The binder, a nanobody, covered a patch of a bacterial HicB family protein made up of one face of a helix, the neighboring strands and nearby loops. The patch mixes acidic, polar and hydrophobic side chains. All structures and binding outcomes described here were computed, not measured.

Target sequence: MQTFTASITQEDKWFIAQCLEVDVSSQGKSEDEAINNLREALELYFEPPRPTMMPKIRKFEVNIGSNEATSLSAD

Starting nanobody: DVQLVESGGGLVQPGGSLRLSCAASESISDLNLVAWYRQGPGEQRELVAVIFLGGVLKYADSVKGRFTISRDNAKNMVYLLMSNLRPEDTAVYYCNRGRKGPWGQGTQVTVSS

Predicted structure:
Amino acid sequence: MQTFTASITQEDKWFIAQCLEVDVSSQGKSEDEAINNLREALELYFEPPRPTMMPKIRKFEVNIGSNEATSLSAD
Amino acid sequence: DVQLVESGGGLVQPGGSLRLSCAASESISDLNLVAWYRQGPGEQRELVAVIFLGGVLKYADSVKGRFTISRDNAKNMVYLLMSNLRPEDTAVYYCNRGRKGPWGQGTQVTVSS
């Protein structure tokens, strides 16, 4: 058993589950259904022959800053 | 409930080509994946090719470079184009929405000189 990570988005009545480790996605009428469908898709994706490399997910910090529009007026 | 029906099998000589079709009863754009499997005489069913949602493809090593899976959403069809066929490709070919049934009748491909 191996842990995978998915991002969930909703488009209208569909929930889209996108795996972050490999480029596989699924959809369902609920978040749980989308994840279950993704699980089935990933199990098939990793049936031999398997991909040789698994990407790693890393979290890191980025200073985005406050994106403010600055209006300058000469008085 | 989507039904998938295989067709396009036949007898072909080694080195020949054949295109299998997988017809869906409903829109295939809603399917999370379509897979082709095959089963030779006395063998277990094995994965041949998959097209996933979003167009990602997977092939068995034994068919890479020779087989191409594709889909046509307007016609609700998934195709398996088989080229450079070999006797070991002889099998009943099935299309399915996953790893488990229900399975259709399949379409027989026989590669023999």

Residues are numbered sequentially along each chain, not by an antibody scheme. Each step modified the parent, the best design up to that point. Substituted residues belong to the binder, and the residues they contact belong to the target. The starting design could not be placed reliably on the target, so its contacts were unknown.

## Step 1: position 53

Serine was put in place of Leu53 in CDR2. This was predicted to diminish binding. The binding mode remained uncertain, leaving no contacts to explain the loss.

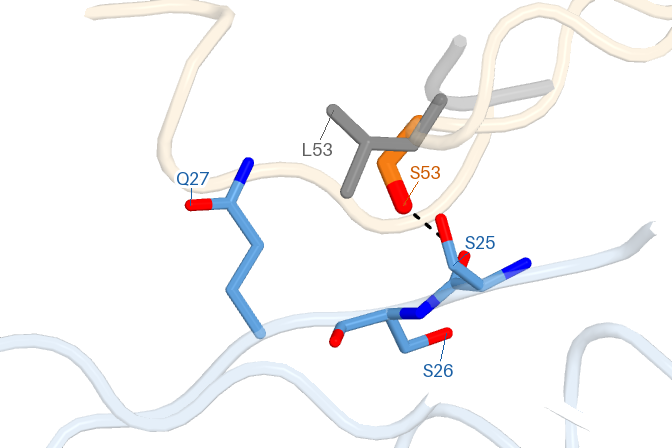
Serine in place of Leu53 near target Ser25, Ser26 and Gln27, with the old side chain gray, the new one orange and target residues blue. The close-ups each come from a single predicted structure, whose polar contacts are dashed; some don't hold up in repeat predictions, and the text doesn't count them.

## Step 2: position 56

Leucine in place of Val56, also in CDR2, was predicted to be neutral. The slightly longer hydrophobic side chain left the binder's placement unresolved.

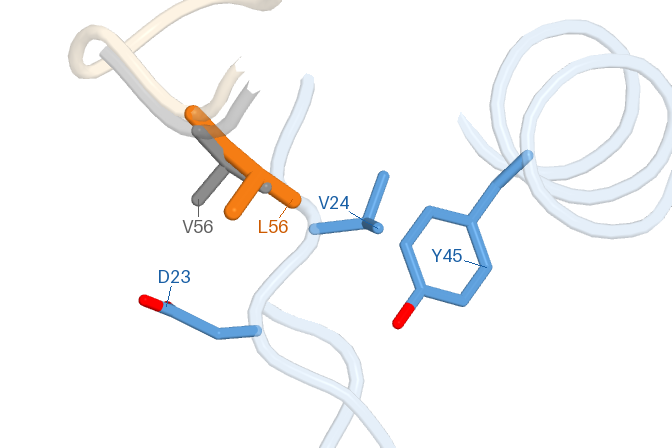
Leucine in place of Val56, with target Asp23, Val24 and Tyr45.

## Step 3: position 33

CDR1 received phenylalanine in place of Leu33. Predicted binding was essentially unchanged, and the aromatic ring brought no settled orientation.

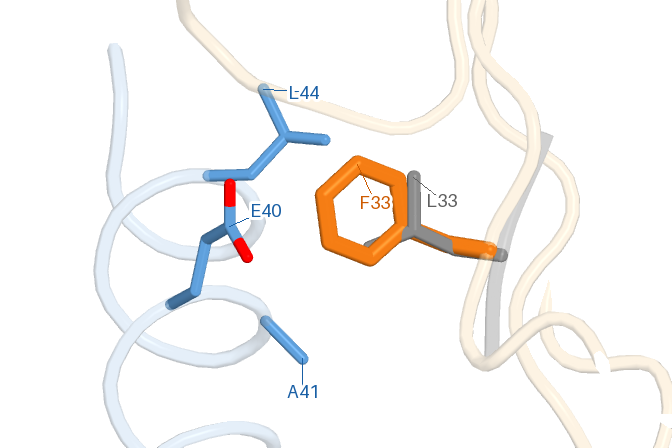
Phenylalanine in place of Leu33, with target Glu40, Ala41 and Leu44.

## Step 4: positions 53, 56 and 99

This step combined proline in place of Leu53, lysine in place of Val56 and lysine in place of Arg99 in CDR3. The set was predicted to be deleterious. Without a dependable complex, the loss could not be traced to any one substitution.

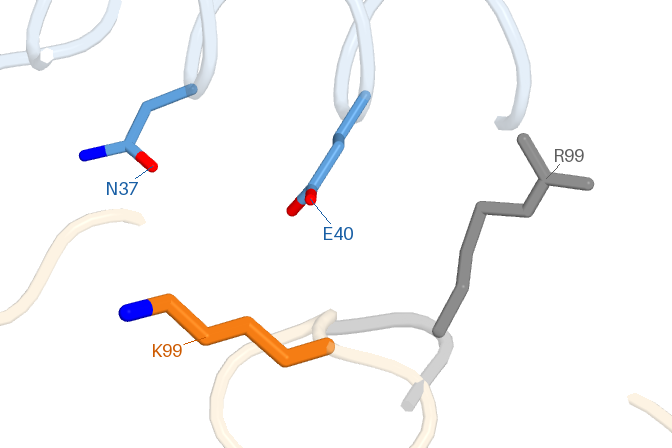
Lysine in place of Arg99 near target Asn37 and Glu40, with the old binder overlaid on the new pose.

## Step 5: positions 30, 32 and 99

Tyrosine in place of Asp30 and glutamine in place of Asn32, both in CDR1, accompanied asparagine in place of Arg99. Together they were predicted to diminish binding. Placement again stayed uncertain, and the starting design remained the parent.

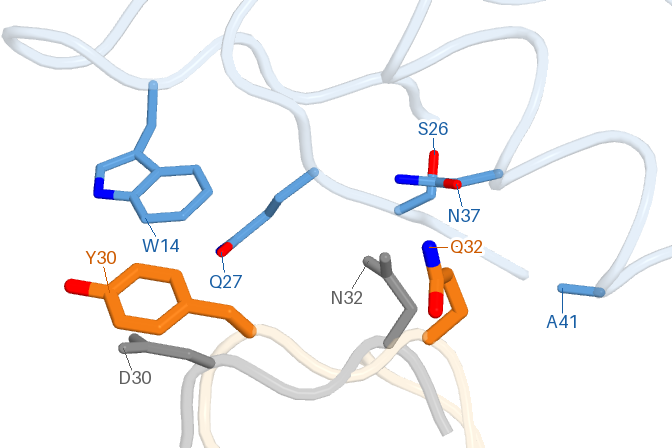
Tyrosine in place of Asp30 and glutamine in place of Asn32, with target Trp14, Ser26, Gln27 and Asn37.

## Step 6: position 33

Histidine was introduced in place of Leu33. It was predicted to boost binding greatly, and this design became the parent. The binder now adopted a defined position, with His33 hydrogen bonding to Glu40 and resting against Glu40, Ala41 and Leu44 on the target helix. Leucine and phenylalanine offer bulk but cannot form that bond, so the advantage probably came from a ring that both packs and donates a hydrogen bond.

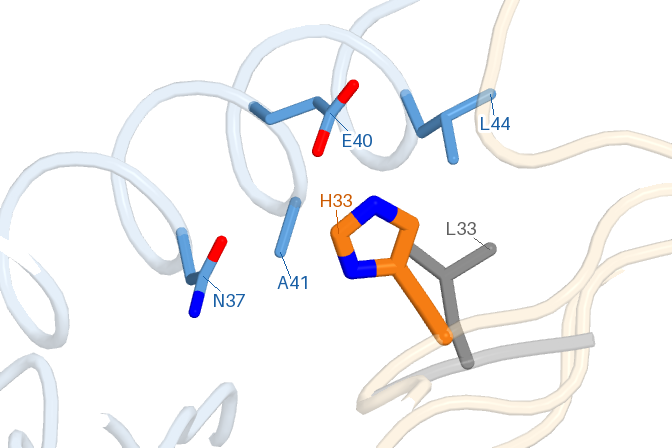
Histidine in place of Leu33, with target Asn37, Glu40, Ala41 and Leu44.

## Step 7: position 97

Tyrosine was tried in place of Arg97, a CDR3 residue that formed a salt bridge with Glu40 and a hydrogen bond with Asn37. The substitution was predicted to be strongly deleterious. The defined binding mode disappeared, plausibly because uncharged tyrosine could not balance the acidic Glu40.

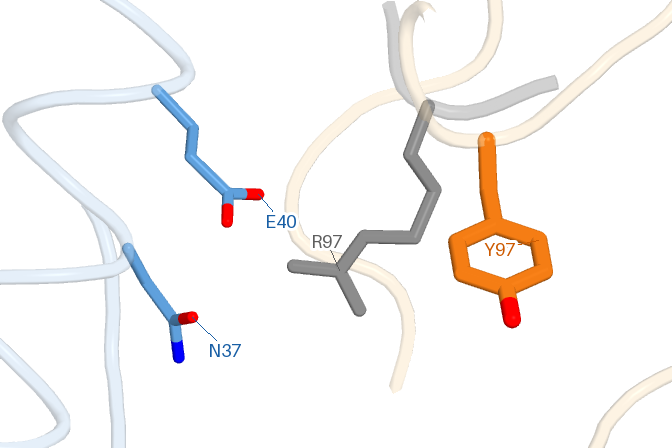
Tyrosine in place of Arg97, with target Asn37 and Glu40.

## Step 8: position 58

Arginine was put in place of Lys58 in CDR2. The lysine had hydrogen bonded to the backbone of Leu44, Tyr45 and Glu47 and lain against Tyr45 and Pro49. The exchange was predicted to be neutral and was not kept. Arginine preserved those bonds and touched Tyr45, Glu47 and Arg50, although repulsion from the target's Arg50 may have offset any gain.

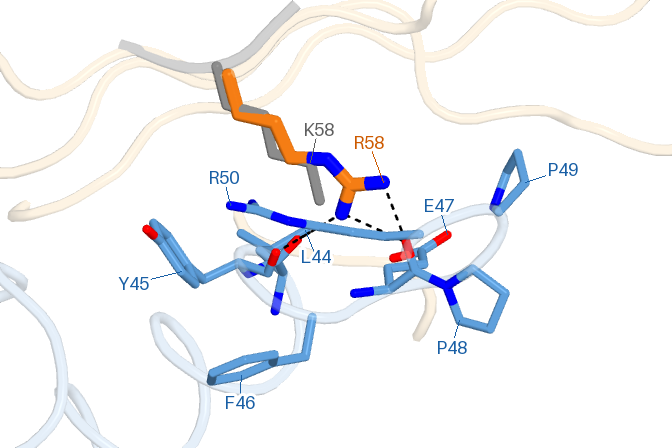
Arginine in place of Lys58, with the target segment from Leu44 to Arg50.

## Step 9: positions 33, 53 and 56

Leucine in place of His33 was combined with proline in place of Leu53 and lysine in place of Val56. In the parent, His33 engaged the helix at Glu40, Leu53 covered Ser25, Ser26 and Gln27, and Val56 touched Asp23. The trio was predicted to diminish binding sharply. The binder lost its defined position, as might be expected from undoing step 6, though the other substitutions may have contributed.

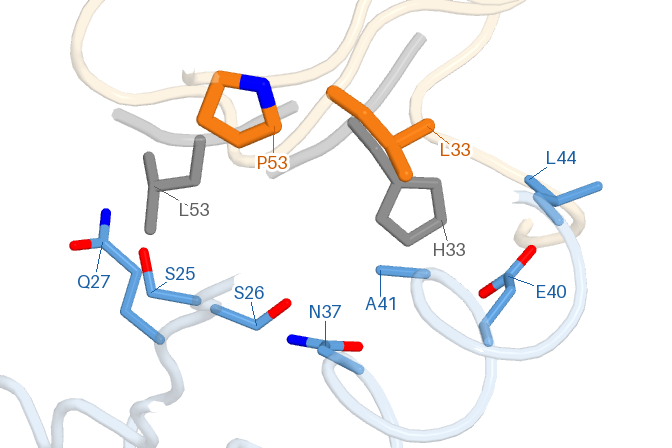
Leucine in place of His33 and proline in place of Leu53, with target Ser25 to Gln27, Glu40 and Leu44.

## Step 10: positions 29, 32 and 53

The substitutions were leucine in place of Ser29, threonine in place of Asn32 and aspartate in place of Leu53. Ser29 had bonded through its backbone to Gln27. Asn32 had bonded to the Gln27 backbone and contacted Ser26, Gln27 and Asn37, while Leu53 covered Ser25 to Gln27. The combination was predicted to be deleterious. Leu29 made no lasting contact, Thr32 only grazed Ser26, and Asp53 hydrogen bonded to Ser25. That bond apparently could not repay the collective loss of contact along the strand.

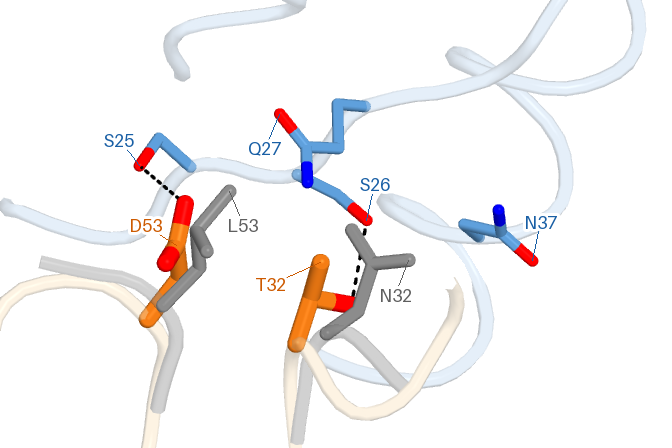
Aspartate in place of Leu53 and threonine in place of Asn32, with target Ser25, Ser26, Gln27 and Asn37.

## Step 11: position 56

Phenylalanine was tested in place of Val56, which touched Asp23. No appreciable change in binding was predicted, and valine stayed. The ring leaned on Tyr45 instead, seemingly trading one modest contact for another.

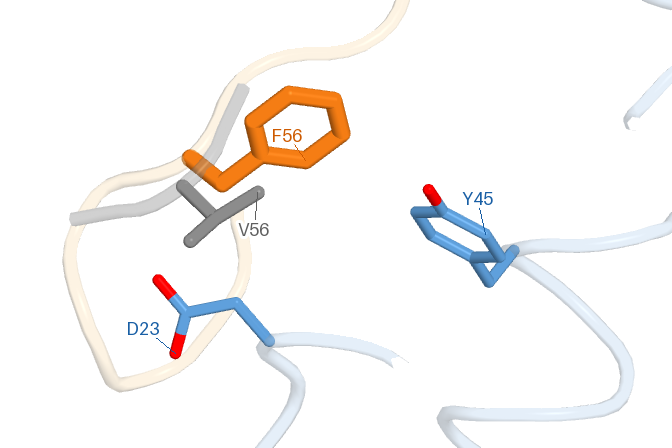
Phenylalanine in place of Val56, with target Asp23 and Tyr45.

## Step 12: positions 59, 97 and 98

This design had phenylalanine in place of Tyr59, glutamate in place of Arg97 and alanine in place of Gly98. Tyr59 and Gly98 had merely brushed Pro49 and Leu44, respectively, whereas Arg97 held Glu40 and Asn37. The changes were predicted to be highly deleterious. No reliable binding mode survived. Reversing the charge opposite Glu40 was a likely cause, consistent with step 7, but was not tested alone.

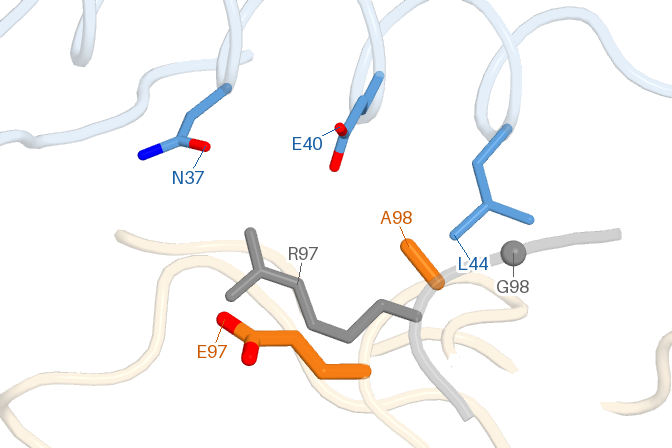
Glutamate in place of Arg97 and alanine in place of Gly98, with target Asn37, Glu40 and Leu44.

## Step 13: position 54

CDR2 received asparagine in place of Gly54, which had no persistent target contact. This was predicted to be beneficial and was carried forward. Asn54 hydrogen bonded to both the side chain and backbone of Asp23 and lay against Ser25. Its amide probably reached polar groups that glycine had left unused.

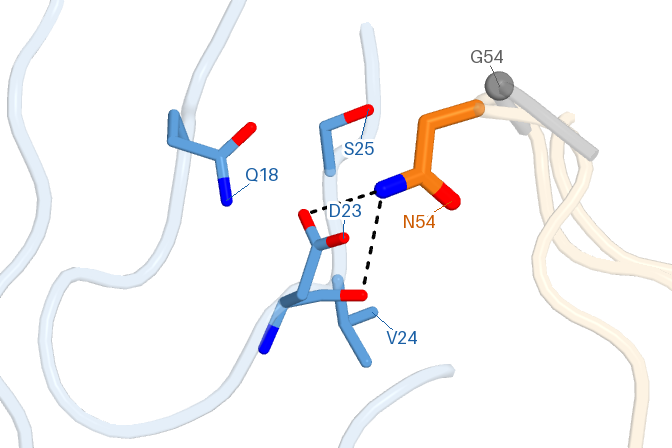
Asparagine in place of Gly54, with target Gln18, Asp23, Val24 and Ser25.

## Step 14: positions 52, 54 and 56

Valine in place of Phe52 came with threonine in place of Asn54 and asparagine in place of Val56. Phe52 had nestled among Val24, Ala41, Leu44 and Tyr45, Asn54 had bonded to Asp23, and Val56 had touched Asp23. The set was predicted to diminish binding substantially.

Val52 reached only Val24, Thr54 shifted its hydrogen bonds to Ser25, and Asn56 skimmed Asp23 and Tyr45. Elsewhere, binder Arg99 gained contact with Glu47, while binder Asp30 and Asn32 lost contact with Trp14 and Asn37, respectively. An underfilled hydrophobic site and the lost Asp23 bonds may both have mattered.

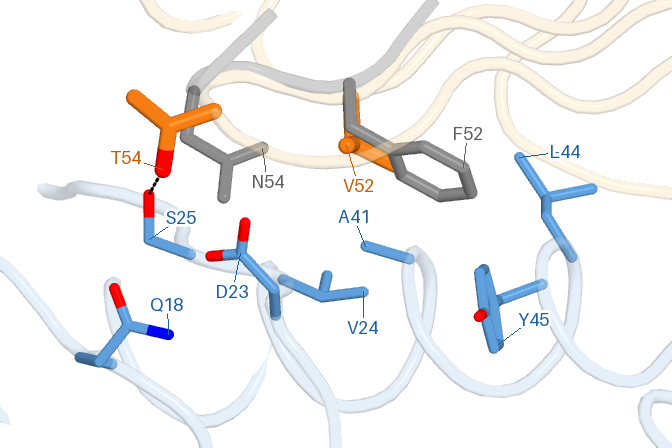
Valine in place of Phe52 and threonine in place of Asn54, with target Asp23 to Ser25, Ala41, Leu44 and Tyr45.

## Step 15: positions 30, 53 and 58

Serine in place of Asp30 was joined by tyrosine in place of Leu53 and tryptophan in place of Lys58. Asp30 had touched Trp14, and Leu53 had covered Ser25 to Gln27. Lys58 had contacted Tyr45 and Pro49 and bonded to the backbone of Leu44, Tyr45, Glu47 and Pro49. Together the substitutions were predicted to boost binding, and all three entered the parent.

Ser30 made no stable contact. Tyr53 kept the strand coverage, extended it to Ile16 and hydrogen bonded to Gln27, while Trp58 lay against Pro48 and Arg50. Binder Leu47 also gained contact with Leu44, and Val56 left Asp23. Broader aromatic packing may have outweighed the lost lysine bonds, although individual contributions were not separated here.

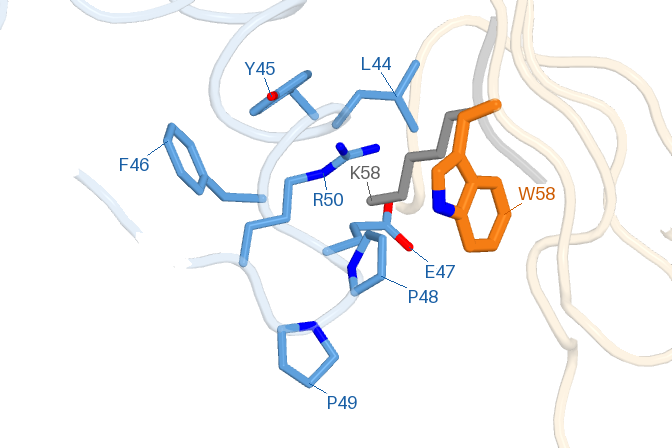
Tryptophan in place of Lys58, with the target segment from Leu44 to Arg50.

## Step 16: position 58

Glutamine was put in place of Trp58, which rested on Pro48 and Arg50. The substitution was predicted to be deleterious, and tryptophan was retained. Gln58 bonded to the Tyr45 backbone and touched Tyr45 and Arg50. Binder Asn54 gained contacts with Val24 and Ser25, and Val56 with Asp23. These apparently did not compensate for losing the broad ring against Pro48.

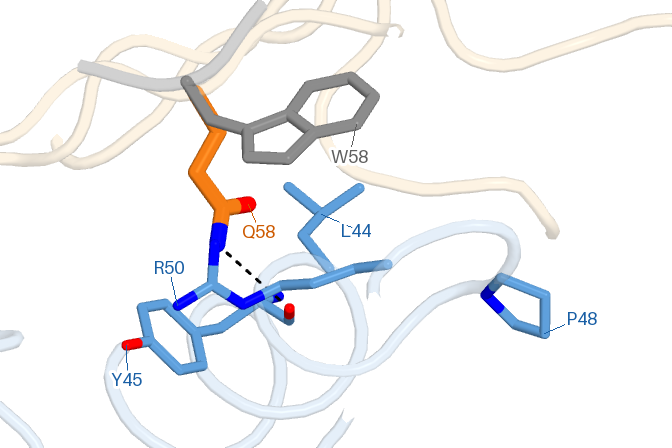
Glutamine in place of Trp58, with target Leu44, Tyr45, Pro48 and Arg50.

## The final design

The best design came from step 15 and carried Ser30, His33, Tyr53, Asn54 and Trp58. It was predicted to bind far better than the start, with a confidently modelled interface.

Final sequence: DVQLVESGGGLVQPGGSLRLSCAASESISSLNHVAWYRQGPGEQRELVAVIFYNGVLWYADSVKGRFTISRDNAKNMVYLLMSNLRPEDTAVYYCNRGRKGPWGQGTQVTVSS

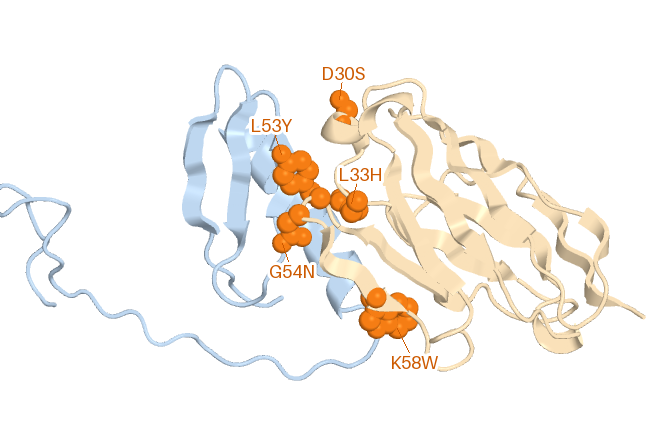
The final complex, with the target pale blue, the binder pale orange and side chains that differ from the start as orange spheres.

## What the predictions favor

At the target helix, the predictions favored histidine at binder position 33 and arginine at 97, both engaging Glu40. Binder Arg99 and Lys100 added salt bridges to Glu47 and Glu43, and framework Tyr37 hydrogen bonded to Glu47. Binder Phe52 supplied a large hydrophobic group between Val24 and the helix, joining Ala35, Leu47 and Val50 around target Leu44.

Along the strand and loops, the preferred binder side chains were amides at 32 and 54, bonding to the Gln27 backbone and Asp23, tyrosine at 53 across Ile16 and Ser25 to Gln27, and tryptophan at 58 against Pro48 and Arg50. Position 56 tolerated larger hydrophobic residues without benefit.

The predictions argued against purely hydrophobic residues at 33, loss of the positive charge at 97, serine at 53 and glutamine in place of Trp58. Shrinking Phe52 and putting proline or aspartate at 53 also looked unfavorable, though these were tested only alongside other substitutions.